Mutational analysis of a minibinder against a Cuscuta ACB domain

A phenylalanine, flanked by isoleucine in a loop and close to a helical methionine, marks the binding site on an ACB domain-containing protein from Cuscuta sect. Cleistogrammica. All structures and binding effects here are computed and have yet to be confirmed by experiment.

Target sequence: MGLKEEFEEHAAKAKLLPESTPNEDQLILYGLYKQATVGKVNTDRPGIFSMKERAKWDAWKAVEGKTKDEAMNDYITKVKALHETATSS

Starting minibinder, 88 residues: SEEESRVLVKILEKFYERNKDKMSEEEAEQTKKAIEDAKEGKLSRKEFEDILAYIEYKEFGEYELNLNADYSEADMKEKMERLLKYFQ

Modelled complex:
Amino acid sequence: MGLKEEFEEHAAKAKLLPESTPNEDQLILYGLYKQATVGKVNTDRPGIFSMKERAKWDAWKAVEGKTKDEAMNDYITKVKALHETATSS
Amino acid sequence: SEEESRVLVKILEKFYERNKDKMSEEEAEQTKKAIEDAKEGKLSRKEFEDILAYIEYKEFGEYELNLNADYSEADMKEKMERLLKYFQ
């Protein structure tokens, strides 16, 4: 069984999501990906003027309580949901 | 450039004065530091662009997050001109 393999598969599939994917969902995926691959945040919060990097860091910080395995599972679930939404119209 | 830095100082000072009663302690502190850094010519181009984008977002209320967007020199001049006009 390959949780890590399934995670990597869905990381590849996430790159296929349309550019119209809401920014909120993109940030959720970013945070879960960082938690799954790095663990809890290990950098200082970016300055207020760095809005993009700050939003990304905040998304990562928001999931720091998850184990790496929990983040992998949540990431997989989110990617599947977003692809289902993208194909259901 | 020194001219761009001088214009940014003017924009930042107007931004600070207009918003200081609403700023968090972090925002006020970092805005004042940005003013000092601009006066001393210490801002990188990336920092310069980030500051302009932030001020534009706060003053006009629309922000479209683009995780891969790059600025051009023309975009920066356009933003500075818009903000100068706005603050008069």

The binder's second and third helices meet target I48, F49 and M51, while a binder loop runs past target N23, Q26, L27, K52 and K56. Residues not labelled as the target's belong to the binder. Each mutant is made from and compared with the parent, the best design up to that point.

(1) E27F/L67A changes a helix 2 glutamate resting on target I48 and a loop leucine against target Q26 and K56. The mutant is far less likely to bind, by the model. No reliable pose emerges, though alanine plausibly leaves the leucine's space unfilled.

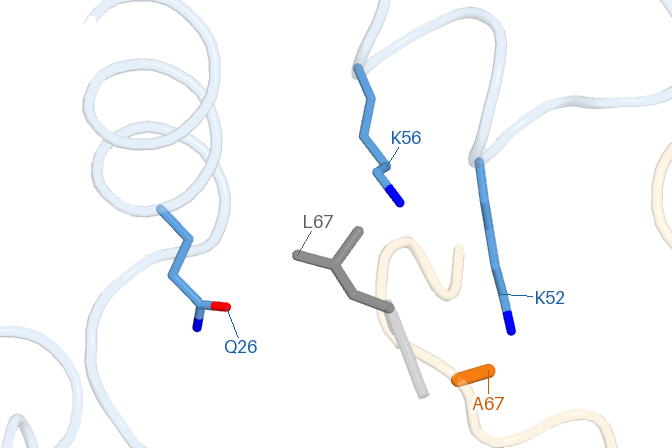
L67A, overlaid on the parent's pose near target Q26, K52 and K56, with the old side chain gray, the new one orange and target residues blue. Each close-up shows one of several predicted models, with close polar atoms joined by dashes; the text follows the consensus of the predictions, so the two can differ.

(2) In E26Q/E27I/Y54M, both glutamates originally touch target I48, E26 also forms a salt bridge with target R54, and Y54 in helix 3 spans target I48, F49 and M51. The combination is expected to reduce affinity sharply. Its placement is uncertain; losing a charge pair and a broad aromatic ring could both matter.

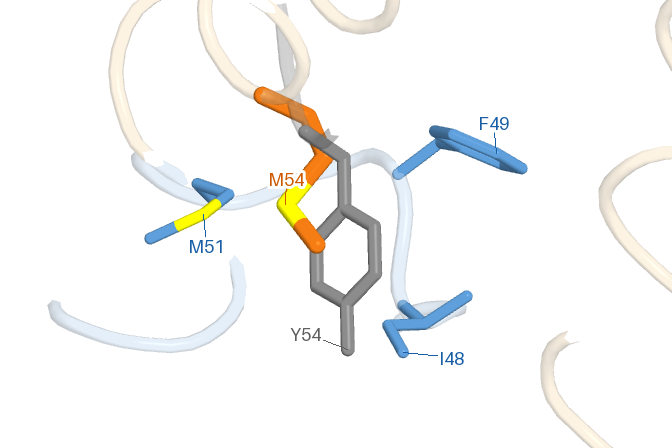
Y54M with target I48, F49 and M51.

(3) A34L/D50S/A69V alters two neighbours of target F49, along with A69, whose backbone hydrogen-bonds to target K52. It comes out far behind in the prediction, with no dependable complex. Leucine may crowd the phenylalanine where alanine fits.

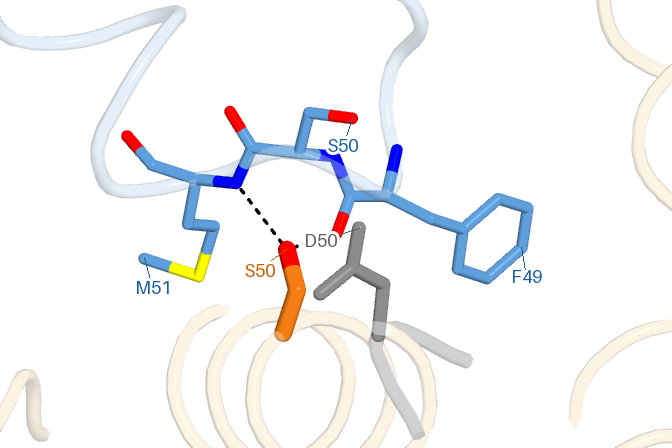
D50S with target F49, S50 and M51.

(4) Q30I/Y54I replaces the tyrosine and a glutamine that lies against target I48 and hydrogen-bonds to its backbone. Much weaker binding is predicted, and the pose is unresolved. Isoleucine can supply neither the side-chain hydrogen bond nor a flat ring, so added hydrophobicity alone seems insufficient.

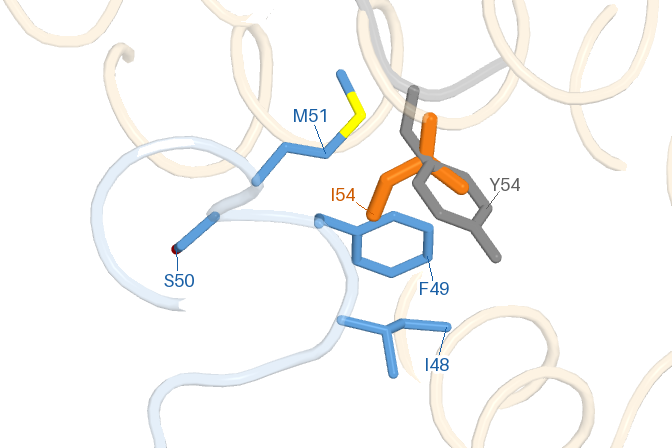
Y54I, overlaid on the parent's pose near target I48, F49 and M51.

(5) I51A/Y57V/N66D involves residues that respectively touch target F49, touch target M51 and form a backbone hydrogen bond with target K52. Predicted affinity is essentially unchanged, and the parent is retained. A51 and V57 keep their partners, while D66 only grazes the target. L67 now bonds to target K52, and L65 shifts from packing against target N23 and L27 to target M51, which Y63 leaves. These exchanges may roughly cancel.

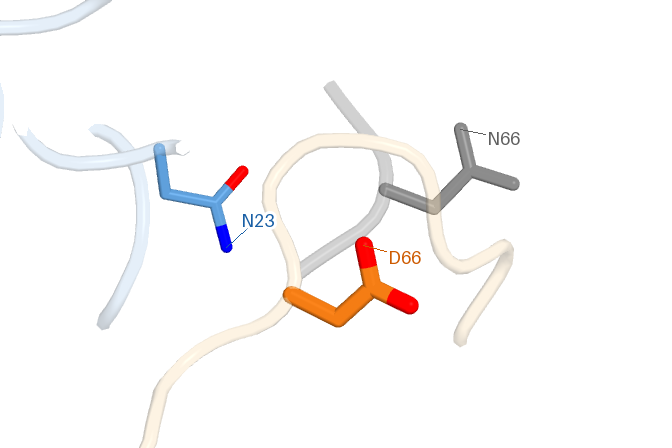
N66D near target N23, with the old binder overlaid on the new pose.

(6) E26R/Y54R/L65A changes the salt-bridging glutamate, the tyrosine, and a loop leucine that contacts target N23, L27 and K52. It is predicted to diminish binding greatly. No trustworthy arrangement is found, but arginine at 26 could repel target R54, and the other mutations remove hydrophobic surface.

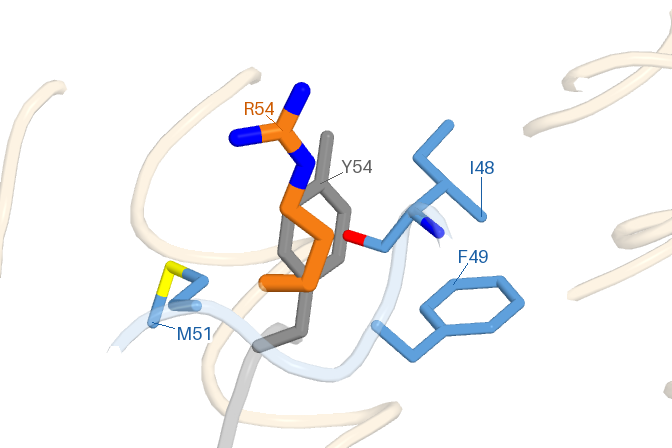
Y54R with target I48, F49 and M51.

(7) E26L/E27V/Y57M substitutes the glutamates beside target I48 and the tyrosine on target M51. The mutant is predicted to bind more weakly. All three new side chains keep those nonpolar contacts, and D50 gains one with target S50. The salt bridge to target R54 disappears, however, and is a likely cost.

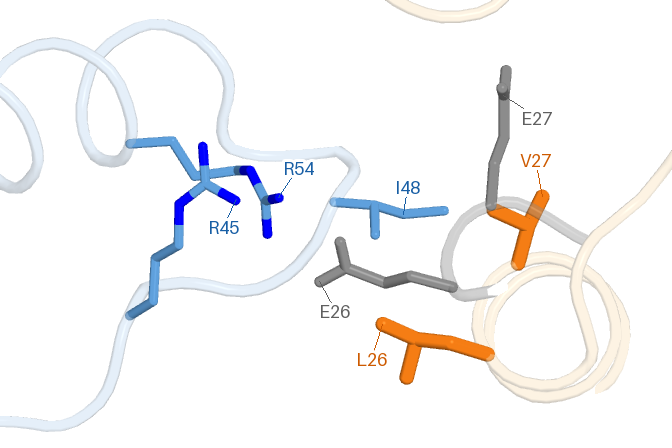
E26L/E27V with target R45, I48 and R54.

(8) Y54L/Y63L/L67Y exchanges two tyrosines that both touch target M51, plus the leucine at target Q26 and K56. The prediction puts it far behind, without a credible pose. Leucines may cover the methionine less well than rings do, and tyrosine may be too bulky at 67.

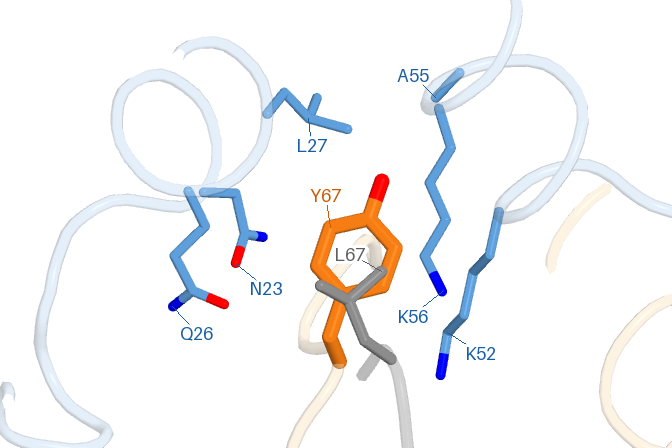
L67Y with target N23, Q26, L27, K52 and K56.

(9) Q30N/Y54W/A69T modifies the hydrogen-bond partners of target I48 and K52 and the tyrosine spanning the hydrophobic patch. It is expected to reduce affinity. W54 keeps the tyrosine's partners, and T69 keeps its backbone bond. N30 touches target I48 and F49 but lacks the hydrogen bond, perhaps because asparagine is too short.

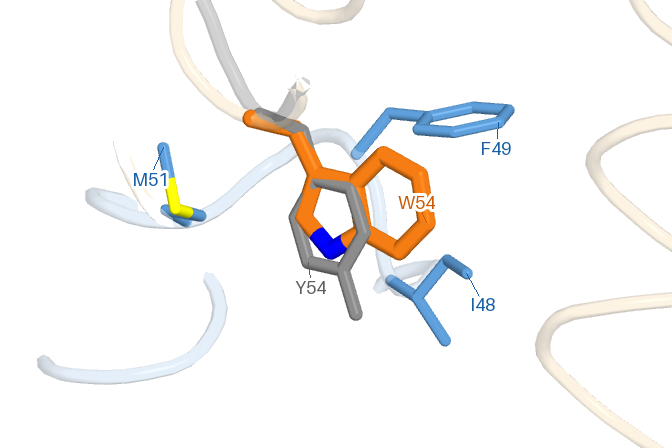
Y54W with target I48, F49 and M51.

(10) E27D/Y63L/L67I changes residues lying on target I48, M51 and the Q26/K56 pair, respectively. By the model, binding becomes much less likely, and the binder cannot be placed with confidence. Although two mutations are conservative, a shorter acid or a β-branched side chain may fit poorly, as may a leucine replacing a ring.

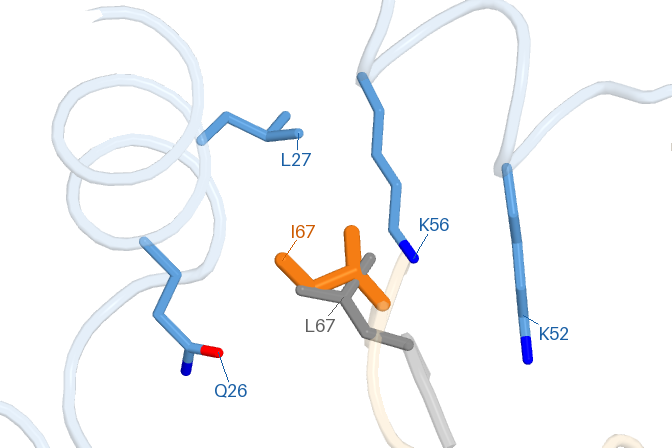
L67I with target Q26, L27, K52 and K56.

(11) I51L/Y63R/L67Q replaces side chains against target F49, M51 and the Q26/K56 pair. This mutant comes out behind in the prediction. L51 still meets target F49, but R63 has no lasting contact, Q67 packs only against target K52, and L65 loses target N23. A new hydrogen bond from D50 to target S50 apparently cannot offset the looser loop.

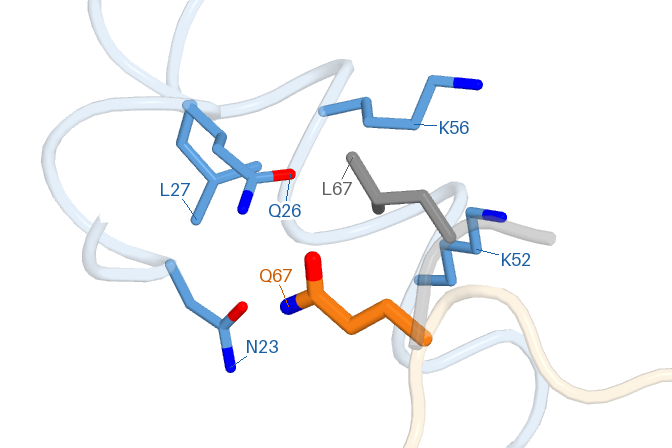
L67Q with target N23, Q26, L27, K52 and K56.

(12) Q30E/Y63W/L67M alters the glutamine bonded to target I48, the loop tyrosine on target M51 and the leucine at target Q26 and K56. It is expected to enhance affinity and becomes the parent. E30 keeps the hydrogen bond in this model and adds target G47 and F49, while W63 stays on target M51. M67 adds packing with target N23 and L27 and a backbone bond to target N23; neighbouring N68 now engages target E19. Flexible, unbranched methionine may seat the loop better, although the three contributions cannot be separated.

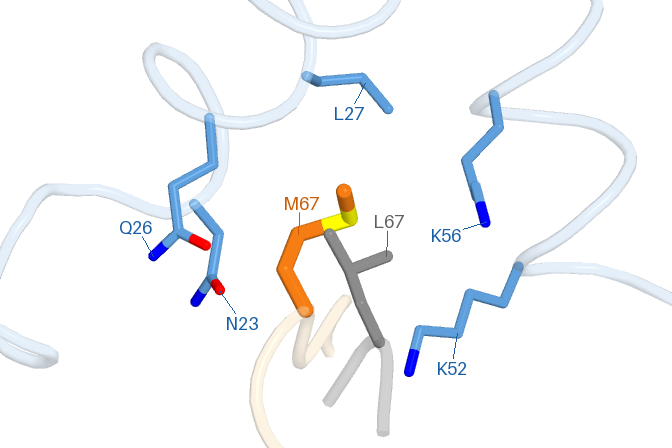
L67M with target N23, Q26, L27, K52 and K56.

(13) E27M/I51V/A69V changes contacts with target I48 and F49 and an alanine that now only brushes target K52. Binding is predicted to be far weaker. With no reliable pose the cause is unclear, and reduced bulk at 51 is a doubtful explanation given mutant 5.

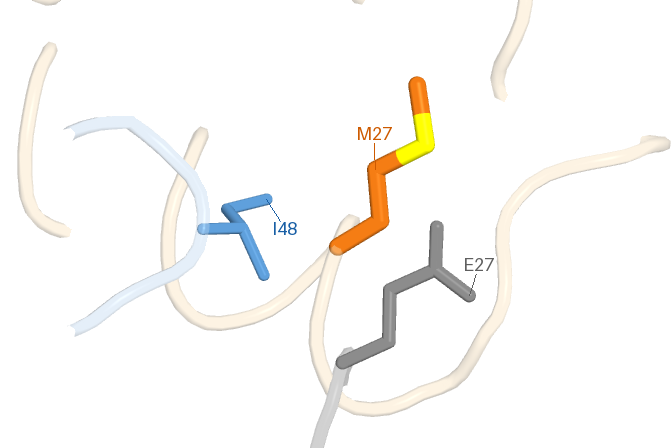
E27M with target I48.

(14) R45D/E49D mutates two helix 3 residues with no stable target contact. The pair is predicted to boost binding and is carried forward. Neither aspartate engages the target, and D50 loses its packing against target F49, so contacts do not explain the gain. Added negative charge might suit this basic site from a distance.

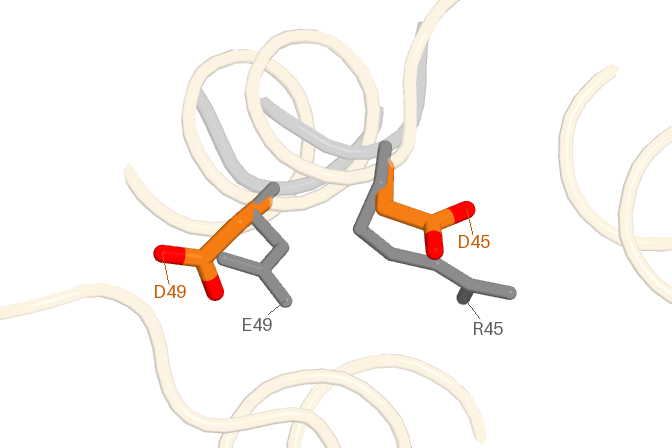
R45D/E49D, with no target residue close enough to be drawn.

(15) A34I/D50S/L65T replaces the alanine against target F49, an aspartate now marginal to the interface, and the leucine on target N23, L27 and K52. A large reduction in affinity is expected, and the binding mode is uncertain. Crowding at 34 would agree with mutant 3, though both carry D50S; threonine also offers less nonpolar surface at 65.

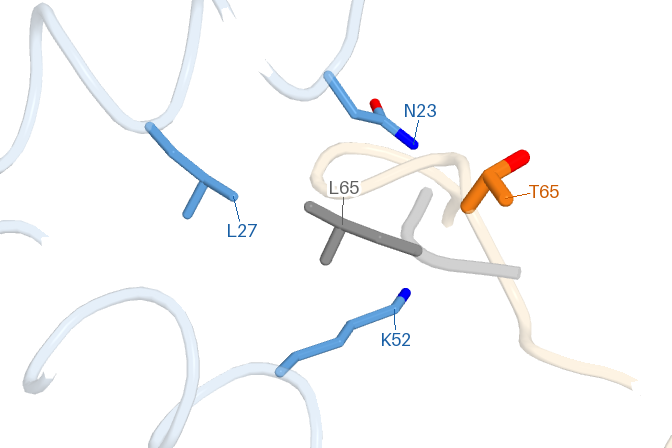
L65T with target N23, L27 and K52.

(16) E26Q/N68W changes the partner of target R54 and the asparagine that hydrogen-bonds to the backbone of target E19. It falls far behind in the prediction. Q26 still touches target I48, and W68 lies against target E19 and Q26, but both polar links are gone, as are the A69 bond to target K52 and E30 packing with target F49. Extra bulk seems a poor substitute for these interactions.

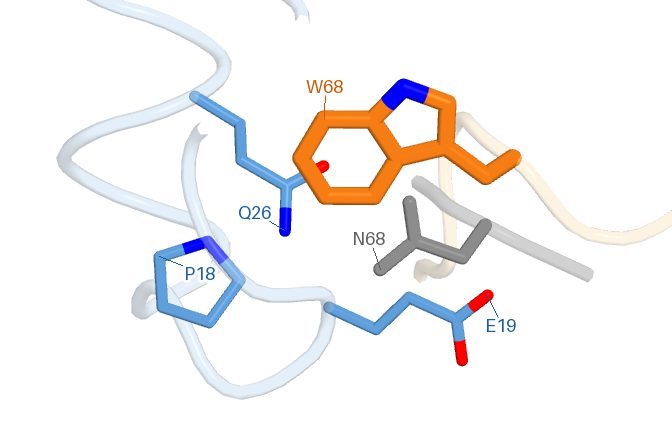
N68W with target P18, E19 and Q26.

(17) E30H/M67F/N68G substitutes the glutamate on target I48 and F49, the methionine reaching target N23, Q26, L27 and K56, and the asparagine at target E19. The model makes binding far less likely and yields no convincing pose. A rigid ring may not fit at 67, and glycine could slacken the loop.

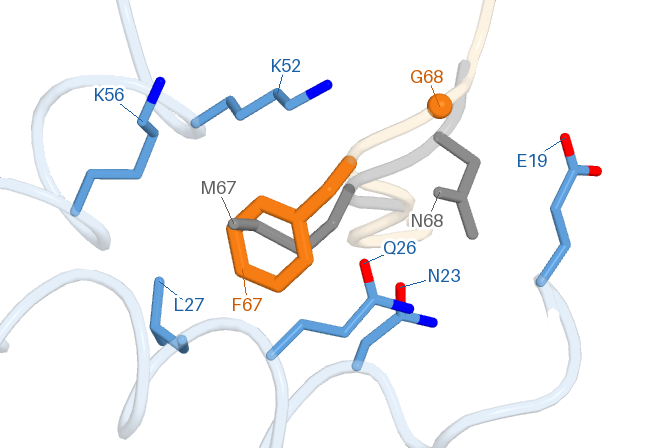
M67F/N68G, overlaid on the parent's pose near target E19, N23, Q26, L27, K52 and K56.

(18) W63L/L65Y/M67N changes the ring on target M51 and both loop side chains contacting target N23 and L27. It is predicted to bind much more weakly. L63 retains target M51, but Y65 keeps only target K52 and N67 makes no persistent contact. N66 and N68 lose their hydrogen bonds too, suggesting that 65 and 67 hold the surrounding loop in place.

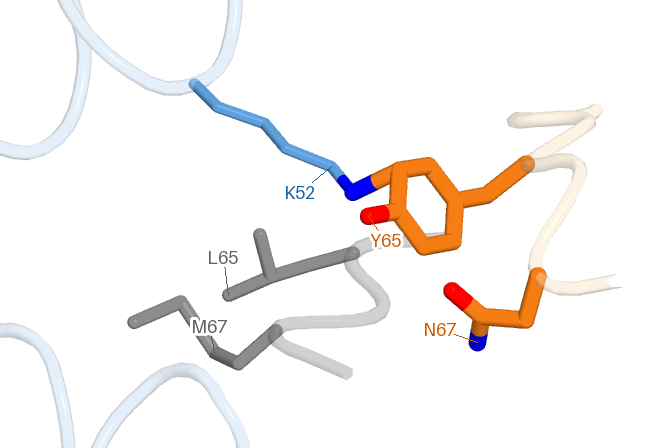
M67N/L65Y near target K52, with the old binder overlaid on the new pose.

(19) F48M/A53S/Y57K alters helix 3, where F48 has no regular target contact, A53 skims target M51 and Y57 packs against it. The mutant is predicted to bind more tightly and is adopted. M48 remains off the interface, and S53 and K57 scarcely reach target M51, leaving the gain unexplained by contacts.

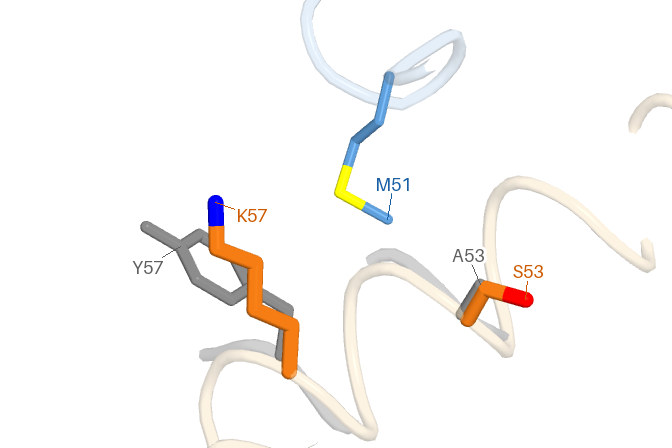
Y57K/A53S with target M51.

Mutant 19 is the best design overall, combining Q30E/Y63W/L67M, R45D/E49D and F48M/A53S/Y57K. It comes out far ahead of the starting design in the prediction, with a confidently modelled interface.

Final sequence: SEEESRVLVKILEKFYERNKDKMSEEEAEETKKAIEDAKEGKLSDKEMDDILSYIEKKEFGEWELNMNADYSEADMKEKMERLLKYFQ

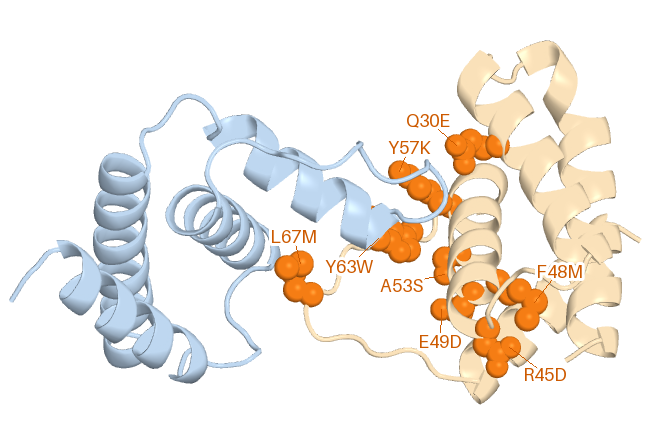
The final complex, with the target pale blue, the binder pale orange and side chains that differ from the start as orange spheres.

Since no mutation is tested alone, individual preferences remain inferences. The predictions favor enclosing target I48, F49 and M51 with tyrosine at 54, a large ring at 63, a small residue at 34, an aliphatic one at 51 and long glutamates at 27 and 30. They also favor an acid at 26 to pair with target R54. In the loop, leucine at 65 and flexible methionine at 67 suit target N23, Q26, L27, K52 and K56, supported by backbone hydrogen bonds and by asparagine at 68 reaching target E19. Position 57 appears not to need a ring. The changes to avoid, by the model, are removing the charge at 26, enlarging 34, replacing the tyrosine at 54, and placing small, polar, β-branched or aromatic side chains at 65 or 67.